# Nanobody design against an Acinetobacter isochorismatase family protein

The target is an isochorismatase family protein from unclassified Acinetobacter; the sequence used may be one domain of it. Residues are numbered sequentially along each chain shown.

Target: MSAPQNKQALIVLDMQNGLFHAPQPPFEAHQLLQNINQLIDYAHLKQIPVFAIRHVGSDHTPLASTSPLTQFIAELNIDHDLDQVLEKTRPNCFFQTNLEQRLKSLNIQELIVCGLKTEFCIDSTCRAAKDLRCN

Starting nanobody, the first parent: QVQLVESGGGLVQPGRSLRLSCAASGYDKSFRVAAWYRQAPGKQRELVASILKNGGSGYADSVKGRFTISRDNGKNTVYLQMNSLKPEDTAVYYCNVLYTDYWGQGTQVTVSS

The two are predicted to dock like this:
């Protein structure tokens, strides 16, 4: 590795059926989806790793990992052979996931975060990413 | 199990053209993204061009306007048309279709008088 570049990764949060198609859908959901898909396409063209993360809950509930509600929406431009898919159970996407290990193995220094959110989910992930950054 | 075979390289004079091909096997779908990289002696491998399944493409600044990436999704084949070749384009050219370390042997392109 010669000159360090800010190696980036794209984190796509919670673009799943139960949140995107909820009775109170995200504000301007169509435009949000277009913007997220443009970021994913850009990441693919630039060879920026993409991590798609979905929120799941307990088995035998509507939020089980096998539930249609927790599956990614069909319109999301992720590729399950190319992109990395993770499940999380908390707003902090590092909690009890292998995300940190995957980012370190790719020497990732900067995160681009997008997705469906309450301010809580995105803020918690950004704070955890800062805490894991070593000096 | 994905295997990549690059071809089409050679020795050419500055200003001439070459067309590289990359045949991918061992994968039964069309790749969402495919890319060409190159590596000159003593340098790191660098991204040259990339193309999405829908045809959207991107290029390194050093090759914009001279190189064109294209693909045939039915054959899982990716092409790089290299026009107006310069000595600085001398390198081994590799294709890549996943972010992982699936690299073929590459194809040598040498541009010199």
């Amino acid at each position: 590795m010669s000159a360090p570049q800010n190696k980036q990764a794209l984190i796509v949060l919670d673009m799943q059926n139960g949140l995107f198609h909820a009775p109170q859908p995200p504000f301007e959901a169509h435009q949000l989806l277009q913007n997220i898909n443009q970021l994913i396409d850009y990441a693919h063209l630039k060879q920026i790793p993409v991590f798609a993360i979905r929120h799941v809950g307990s088995d035998h509930t509507p939020l089980a990992s096998t539930s249609p509600l927790t599956q990614f929406i069909a319109e999301l431009n992720i590729d399950h052979d190319l992109d990395q898919v993770l499940e999380k159970t908390r707003p902090n996407c590092f909690f009890q996931t292998n995300l940190e290990q995957r980012l370190k193995s790719l020497n990732i220094q900067e995160l681009i975060v997008c997705g469906l959110k309450t301010e809580f989910c995105i803020d918690s992930t950004c704070r955890a990413a800062k805490d894991l950054r070593c000096n | 199990q994905v295997q990549l075979v690059e071809s089409g390289g050679g020795l050419v004079q500055p200003g001439r053209s070459l067309r590289l091909s990359c045949a991918a096997s061992g994968y039964d779908k069309s790749f969402r993204v495919a890319a060409w990289y190159r590596q000159a002696p003593g340098k790191q491998r660098e991204l040259v061009a990339s193309i999405l399944k829908n045809g959207g493409s991107g290029y390194a600044d050093s090759v914009k306007g001279r190189f064109t990436i294209s693909r045939d999704n039915g054959k899982n084949t990716v092409y790089l048309q290299m026009n107006s070749l310069k000595p600085e384009d001398t390198a081994v050219y590799y294709c890549n279709v996943l972010y992982t370390d699936y690299w073929g042997q590459g194809t040598q392109v040498t541009v010199s008088s």

Every structure and outcome below is a structure prediction model's opinion of the interface; nothing here was measured in a lab.

**Trial 1.** R32→K, in CDR1, was the only change. It was predicted to bind worse, so the parent stayed as it was. The parent's R32 packed against target H44, N77 and D79, formed a salt bridge with D79 and hydrogen-bonded to the backbone of N77. With K32 the model did not settle on a reliable placement, so no new contacts can be read. Lysine keeps the positive charge but has fewer groups for hydrogen bonding, which may have weakened the hold here.

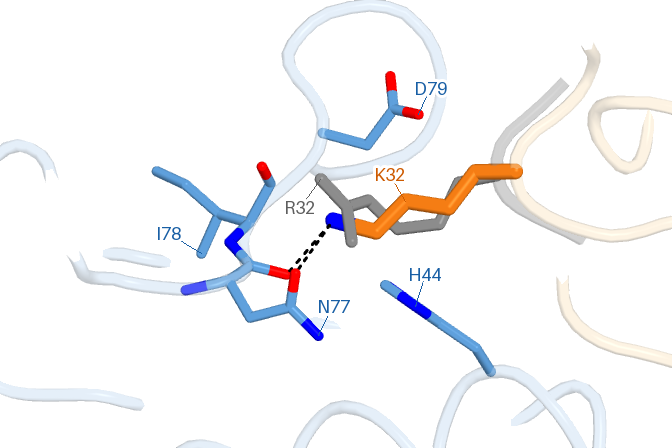
R32→K near target residues H44, N77, I78 and D79, with the old side chain gray, the new one orange and the target blue. The close-ups each come from a single predicted structure, whose polar contacts are dashed; the description keeps to bonds found in a majority of the models.

**Trial 2.** R32→K/G58→Y/L98→G changed CDR1, CDR2 and CDR3 together. The modelled interface improved greatly, and all three changes were carried into the new parent. K32 now packed on H44 and D79 and kept the hydrogen bond to the backbone of N77, though not the salt bridge. Y58 packed on L45 and K46, where G58 had only brushed L45. G98 kept just a slight contact with L82, and binder Y27 lost its packing on D81. Since R32→K alone had scored worse, the gain came with the other two changes or the combination. The broad aromatic surface of Y58 is a likely contributor, but it was not tested alone.

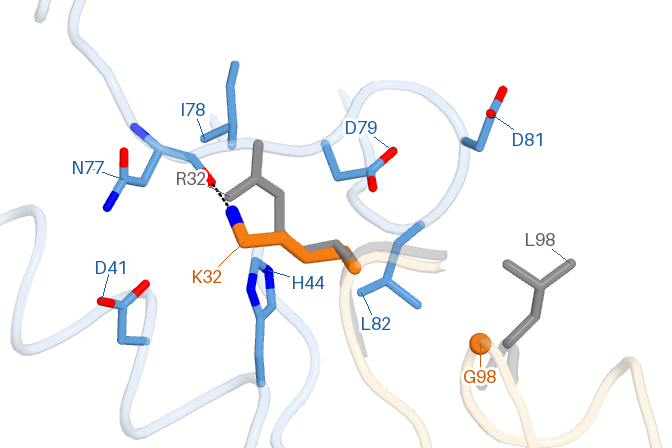
R32→K and L98→G, with target residues including H44, N77, D79, D81 and L82.

**Trial 3.** S50→G/G56→L/Y58→F in CDR2 were joined by Y99→K in CDR3. Together they were predicted to be severely damaging, and the parent was kept. In the parent, S50 packed on L45 and hydrogen-bonded to its backbone, Y58 covered L45 and K46, and Y99 packed on Q47 and L82 with a hydrogen bond to the backbone of I48. The variant had no dependable pose. Glycine has no side chain with which to replace the serine's hydrogen bond, a plausible part of the loss, but the four changes cannot be separated.

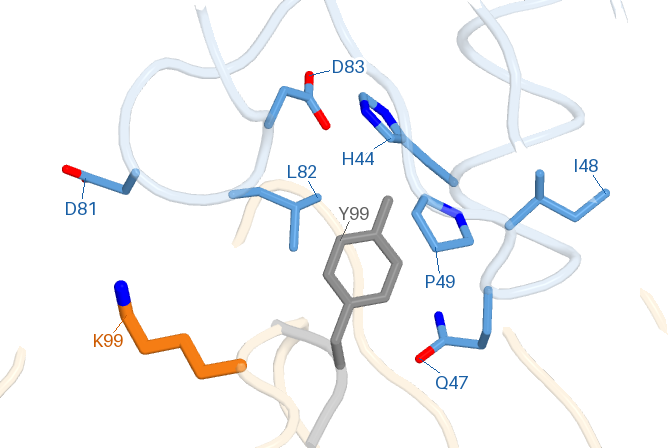
Y99→K laid onto the parent's pose, near target residues Q47, I48, L82 and D83.

**Trial 4.** S50→I/S57→M in CDR2 came with G98→F in CDR3. The set was computed to be strongly unfavorable and was dropped. S50 had been bonded to the backbone of L45, while S57 and G98 made only light contact with L45 and L82. The new side chains could not be placed with confidence. Isoleucine is larger than serine and its side chain cannot hydrogen-bond, which may have cost the contact at L45; the effect of F98 remains unresolved.

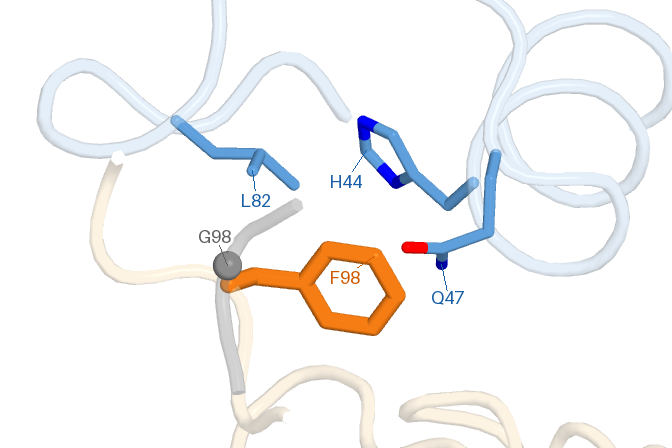
G98→F laid onto the parent's pose, near target residues H44, Q47 and L82.

**Trial 5.** V33→P in CDR1 was combined with S50→E/Y58→M in CDR2. The modelled interface deteriorated badly, leaving the parent in place. V33 had packed on H44, S50 had held L45, and Y58 had lain over L45 and K46. None of the replacements had a trustworthy position. Glutamate is longer than serine and negatively charged, so it may have fitted poorly beside L45, though any of the three changes could have contributed.

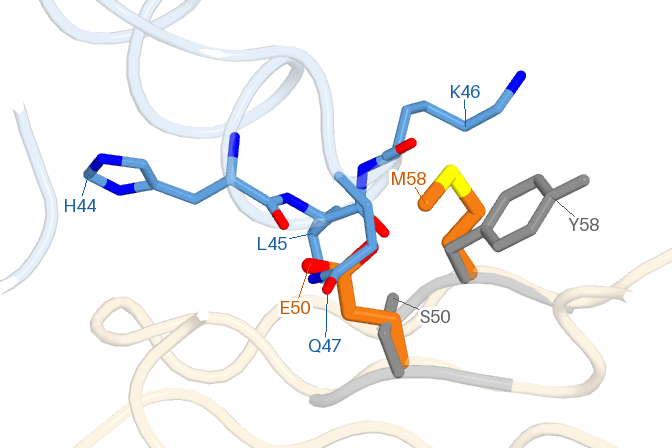
Y58→M and S50→E laid onto the parent's pose, near target residues H44, L45, K46 and Q47.

**Trial 6.** K29→G in CDR1, G56→S/S57→T in CDR2 and Y99→L in CDR3 were made together. They were predicted to be tolerated, with no clear change, and the parent was retained. G29 lost the salt bridge that K29 had made with D81, and L99 lost the tyrosine's contacts with Q47, L82 and the backbone of I48. S56 and T57 still grazed L45. The contacts do not explain why these losses cost so little.

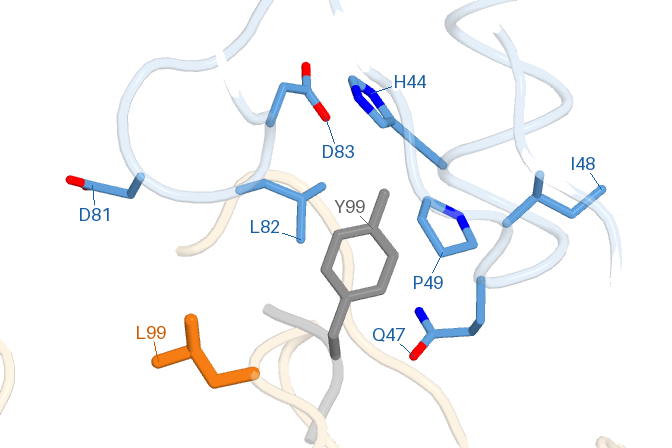
Y99→L near target residues Q47, I48, D81 and L82.

**Trial 7.** S50→L/S57→T in CDR2 were paired with N96→I in CDR3. This combination was predicted to bind far worse and was not kept. S50 had made its usual contacts with L45, while N96 had only skimmed Q47. The model gave no firm placement for the new residues. T57 had just been part of a tolerated set, so suspicion falls more on the other two. Leucine at 50 is bulkier than serine and cannot make its hydrogen bond, a possible reason.

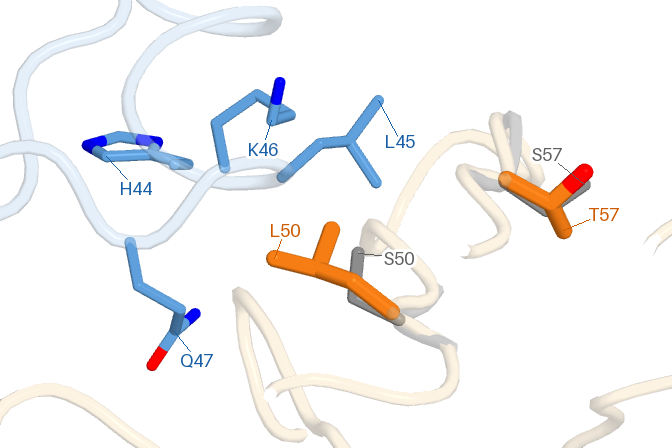
S50→L and S57→T laid onto the parent's pose, near target residues H44, L45, K46 and Q47.

**Trial 8.** K32→N in CDR1, L52→Y in CDR2 and Y99→I in CDR3 were tested as a set. The result was computed to be highly unfavorable, and the parent stood. K32 had packed on H44 and D79 and bonded to the backbone of N77; L52 had packed on D41 and L45; Y99 had covered Q47 and L82. Contacts for the variant could not be read reliably. Asparagine is neutral, so losing the positive charge beside D79 may have hurt, but no change was isolated.

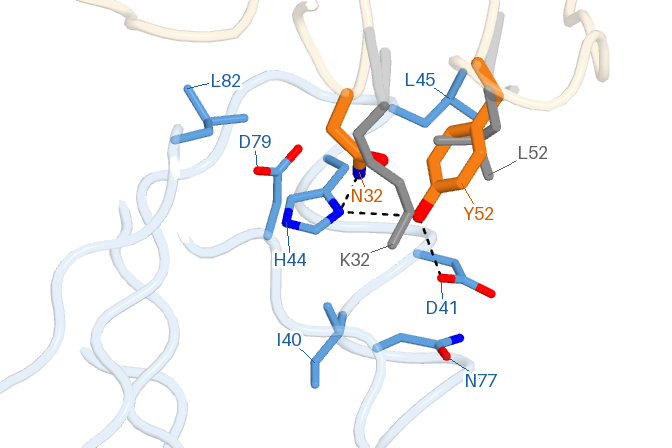
L52→Y and K32→N, with target residues including D41, H44, L45, N77 and D79.

**Trial 9.** V33→I in CDR1, S57→Q in CDR2 and Y99→D in CDR3 were introduced together. They were predicted to be very damaging, so none was carried forward. V33 had packed on H44, S57 had lightly met L45, and Y99 had contacted Q47, L82 and the backbone of I48. The replacements had no well-defined pose. Aspartate puts a small, charged group where an aromatic ring had packed on L82, a probable mismatch, although the other changes may also have mattered.

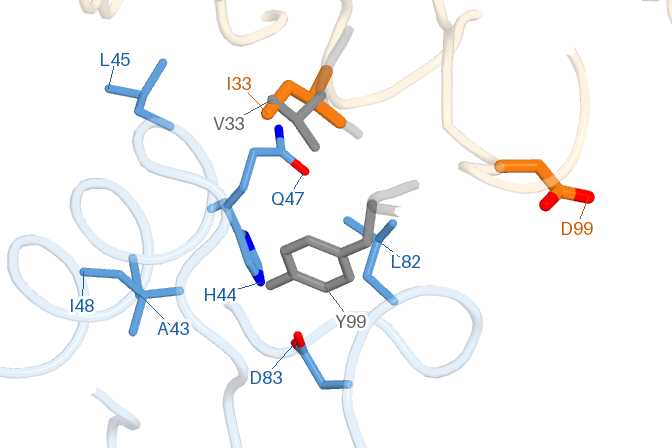
V33→I and Y99→D, with target residues including H44, Q47, I48 and L82.

**Trial 10.** S50→K/I51→Y/L52→F altered three neighbors in CDR2. The modelled interface worsened sharply, and the parent was unchanged. S50 and L52 had both packed on L45, with L52 also reaching D41, while I51 had made only passing contact with L45. The model was unsure where the new side chains belonged. All three are larger than the originals, so crowding against L45 is a reasonable suspicion, without showing which one mattered most.

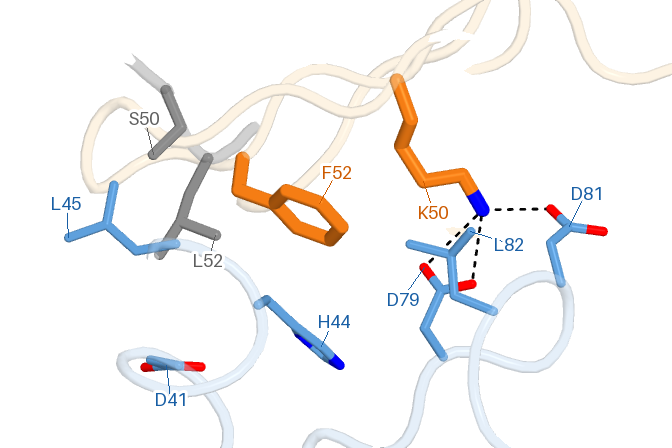
L52→F and S50→K, with target residues including D41, H44, L45 and D79.

**Trial 11.** S50→T/L52→I/N54→H again fell in CDR2. They were predicted to bind much worse, and the parent was kept. S50 and L52 had supplied the contacts with L45 and D41 already described, while N54 had no lasting contact with the target. The variant's pose was too uncertain to interpret. Threonine keeps a hydroxyl and isoleucine stays nonpolar, so the size of the drop is not explained by the contacts.

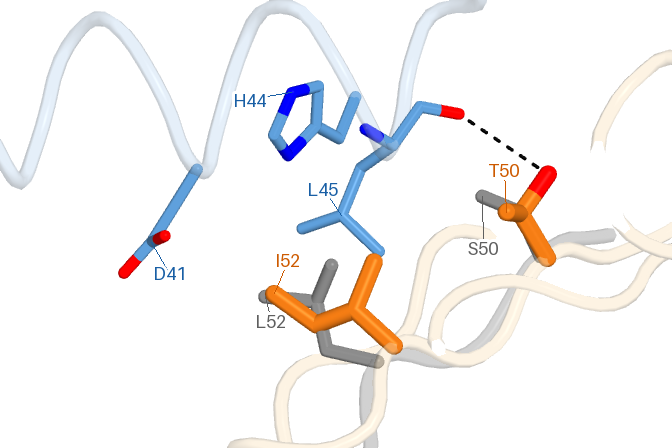
L52→I and S50→T near target residues D41, H44 and L45.

**Trial 12.** L52→G/N54→D/Y58→N in CDR2 were combined with G98→D in CDR3. The group was computed to be very unfavorable and was rejected. L52 had packed on D41 and L45, and Y58 on L45 and K46; N54 had no steady contact, and G98 only a faint one with L82. No secure placement emerged for the replacements. Glycine and asparagine offer much less nonpolar surface than leucine and tyrosine, which could have stripped cover from L45, but the shares are unknown.

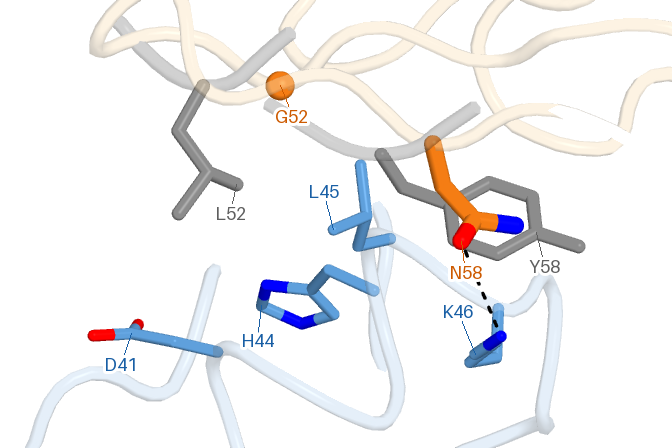
Y58→N and L52→G near target residues D41, H44, L45 and K46.

**Trial 13.** T100→L, in CDR3, was made alone. It was predicted to be advantageous and became part of the new parent. Neither T100 nor L100 held a steady contact with the target. The differences appeared elsewhere: Y27 packed on D81 again, and K32 gained a hydrogen bond to N77 itself. The benefit therefore seems indirect, and the contacts do not show how L100 produced it.

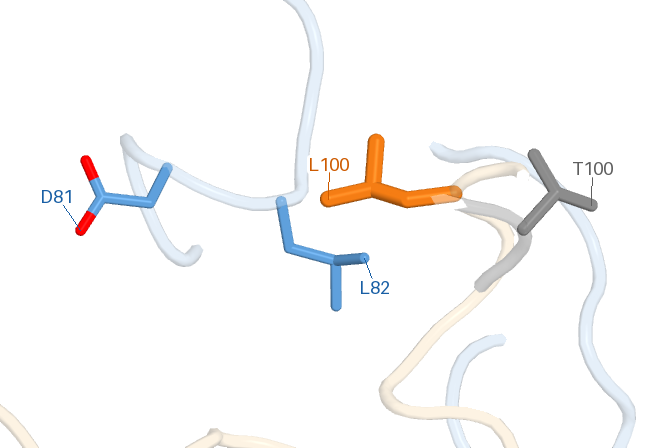
T100→L near target residues D81 and L82.

**Trial 14.** Y27→K/K29→R in CDR1, S57→G in CDR2 and G98→R in CDR3 were changed together. The set was predicted to bind far worse, so the parent remained. Y27 had packed on and hydrogen-bonded to D81, and K29 had formed a salt bridge with it; neither K27 nor R29 held any target residue. R98 did pack on L82 and Y99 packed on Q47, but K32 lost its packing on L82 and framework Y37 its hydrogen bond to Q47. The lost grip on D81 probably outweighed the gains, since positive charge alone did not restore it.

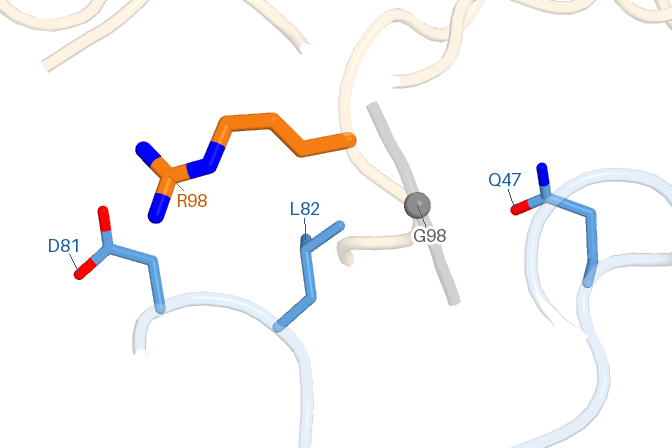
G98→R near target residues Q47, D81 and L82.

**Trial 15.** K29→G/K32→H in CDR1 accompanied Y99→L in CDR3. Together they were predicted to be severely damaging and were discarded. G29 lost the salt bridge with D81. H32 still packed on H44, D79 and L82 and hydrogen-bonded to H44 and D79, but both of K32's bonds at N77 disappeared. L99 only grazed L82, and V33 no longer packed on H44. K29→G and Y99→L had been tolerated in an earlier parent, which points toward K32→H; histidine is mostly uncharged at neutral pH, so it may suit D79 less well than lysine.

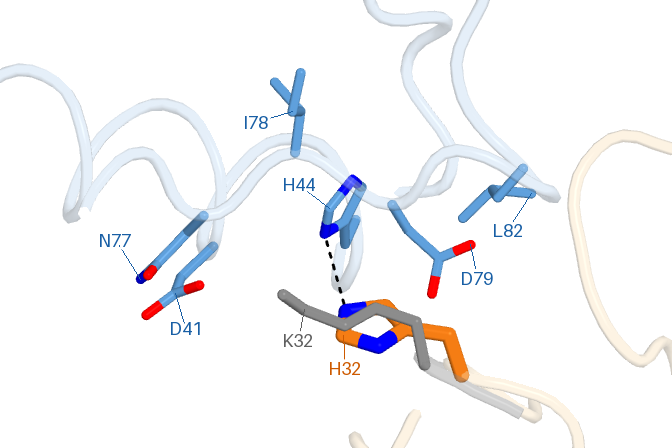
K32→H, with target residues including H44, N77, D79 and L82.

**Trial 16.** S30→V in CDR1, N54→S/S57→T in CDR2 and Y99→L in CDR3 were made at once. The modelled interface improved, and all four changes entered the new parent. V30, like S30, had no steady contact; S54 gave up a faint touch on D41; T57 kept the light contact with L45. L99 now packed on L82, where this parent's Y99 had held nothing steadily. Pairing nonpolar leucine with nonpolar leucine is a sensible explanation, but the changes were not tested separately.

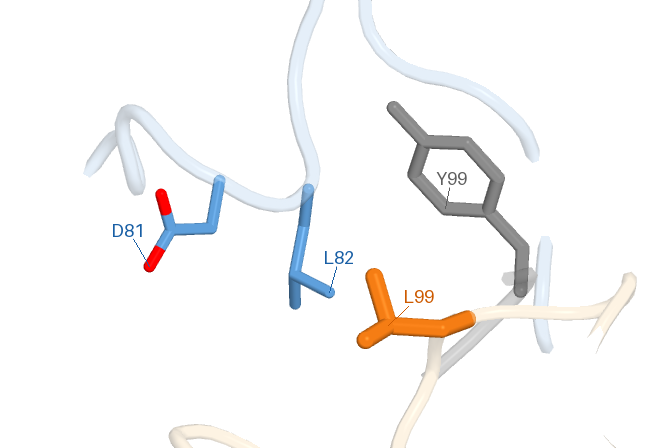
Y99→L near target residues D81 and L82, with the old binder laid onto the new pose.

**Trial 17.** I51→D, in CDR2, was made by itself. It was predicted to bind worse, and the parent was left intact. Both I51 and D51 touched L45 only lightly, but V33 lost its packing on H44. Putting a charged side chain in place of a nonpolar one may have disturbed this part of the binder, though the contacts show only the consequence at V33.

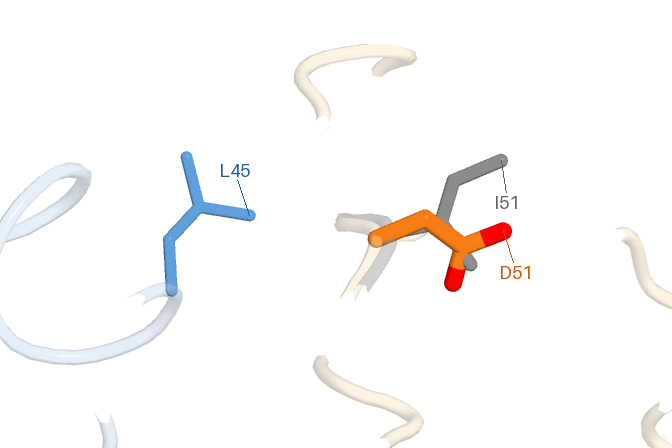
I51→D near target residue L45.

The overall best was the parent formed in trial 16, predicted to be far better than the starting nanobody, with moderate confidence in its interface. It carries R32→K, G58→Y, L98→G, T100→L, S30→V, N54→S, S57→T and Y99→L.

Best design: QVQLVESGGGLVQPGRSLRLSCAASGYDKVFKVAAWYRQAPGKQRELVASILKSGGTYYADSVKGRFTISRDNGKNTVYLQMNSLKPEDTAVYYCNVGLLDYWGQGTQVTVSS

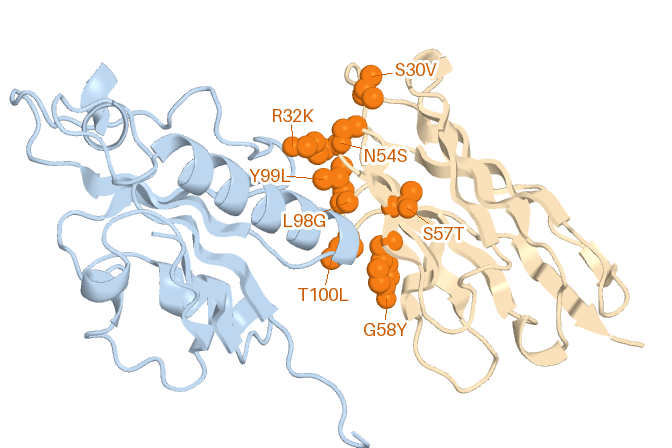
The whole final complex, target pale blue and binder pale orange, with side chains that differ from the start as orange spheres.

**What this target wants from a binder**

The predictions favor a CDR2 that covers target L45 and K46. Position 50 favors a small serine that hydrogen-bonds to the backbone of L45; every set replacing it, even with threonine, fared far worse. Leucine at 52 and tyrosine at 58 supply nonpolar and aromatic cover, and the sets that replaced them also failed, though none of these changes was tested alone. Aspartate at 51 is best avoided.

In CDR1, the acidic D79 and D81 favor lysine at 32, which also bonds at N77, and tyrosine at 27. Lysine at 32 was worse alone in the starting design, so its value depends on its surroundings. K29 adds a salt bridge with D81, yet its loss was once tolerated. V33 packs on H44, and sets with proline or isoleucine there did poorly.

In CDR3, leucine at 99 can pack on L82, though its effect varied with the accompanying changes; sets placing lysine, aspartate or isoleucine there were far worse. Glycine at 98 belongs to the best design, while sets with phenylalanine, aspartate or arginine there failed. Leucine at 100 helped on its own without touching the target, a reminder that a useful position need not be a contact.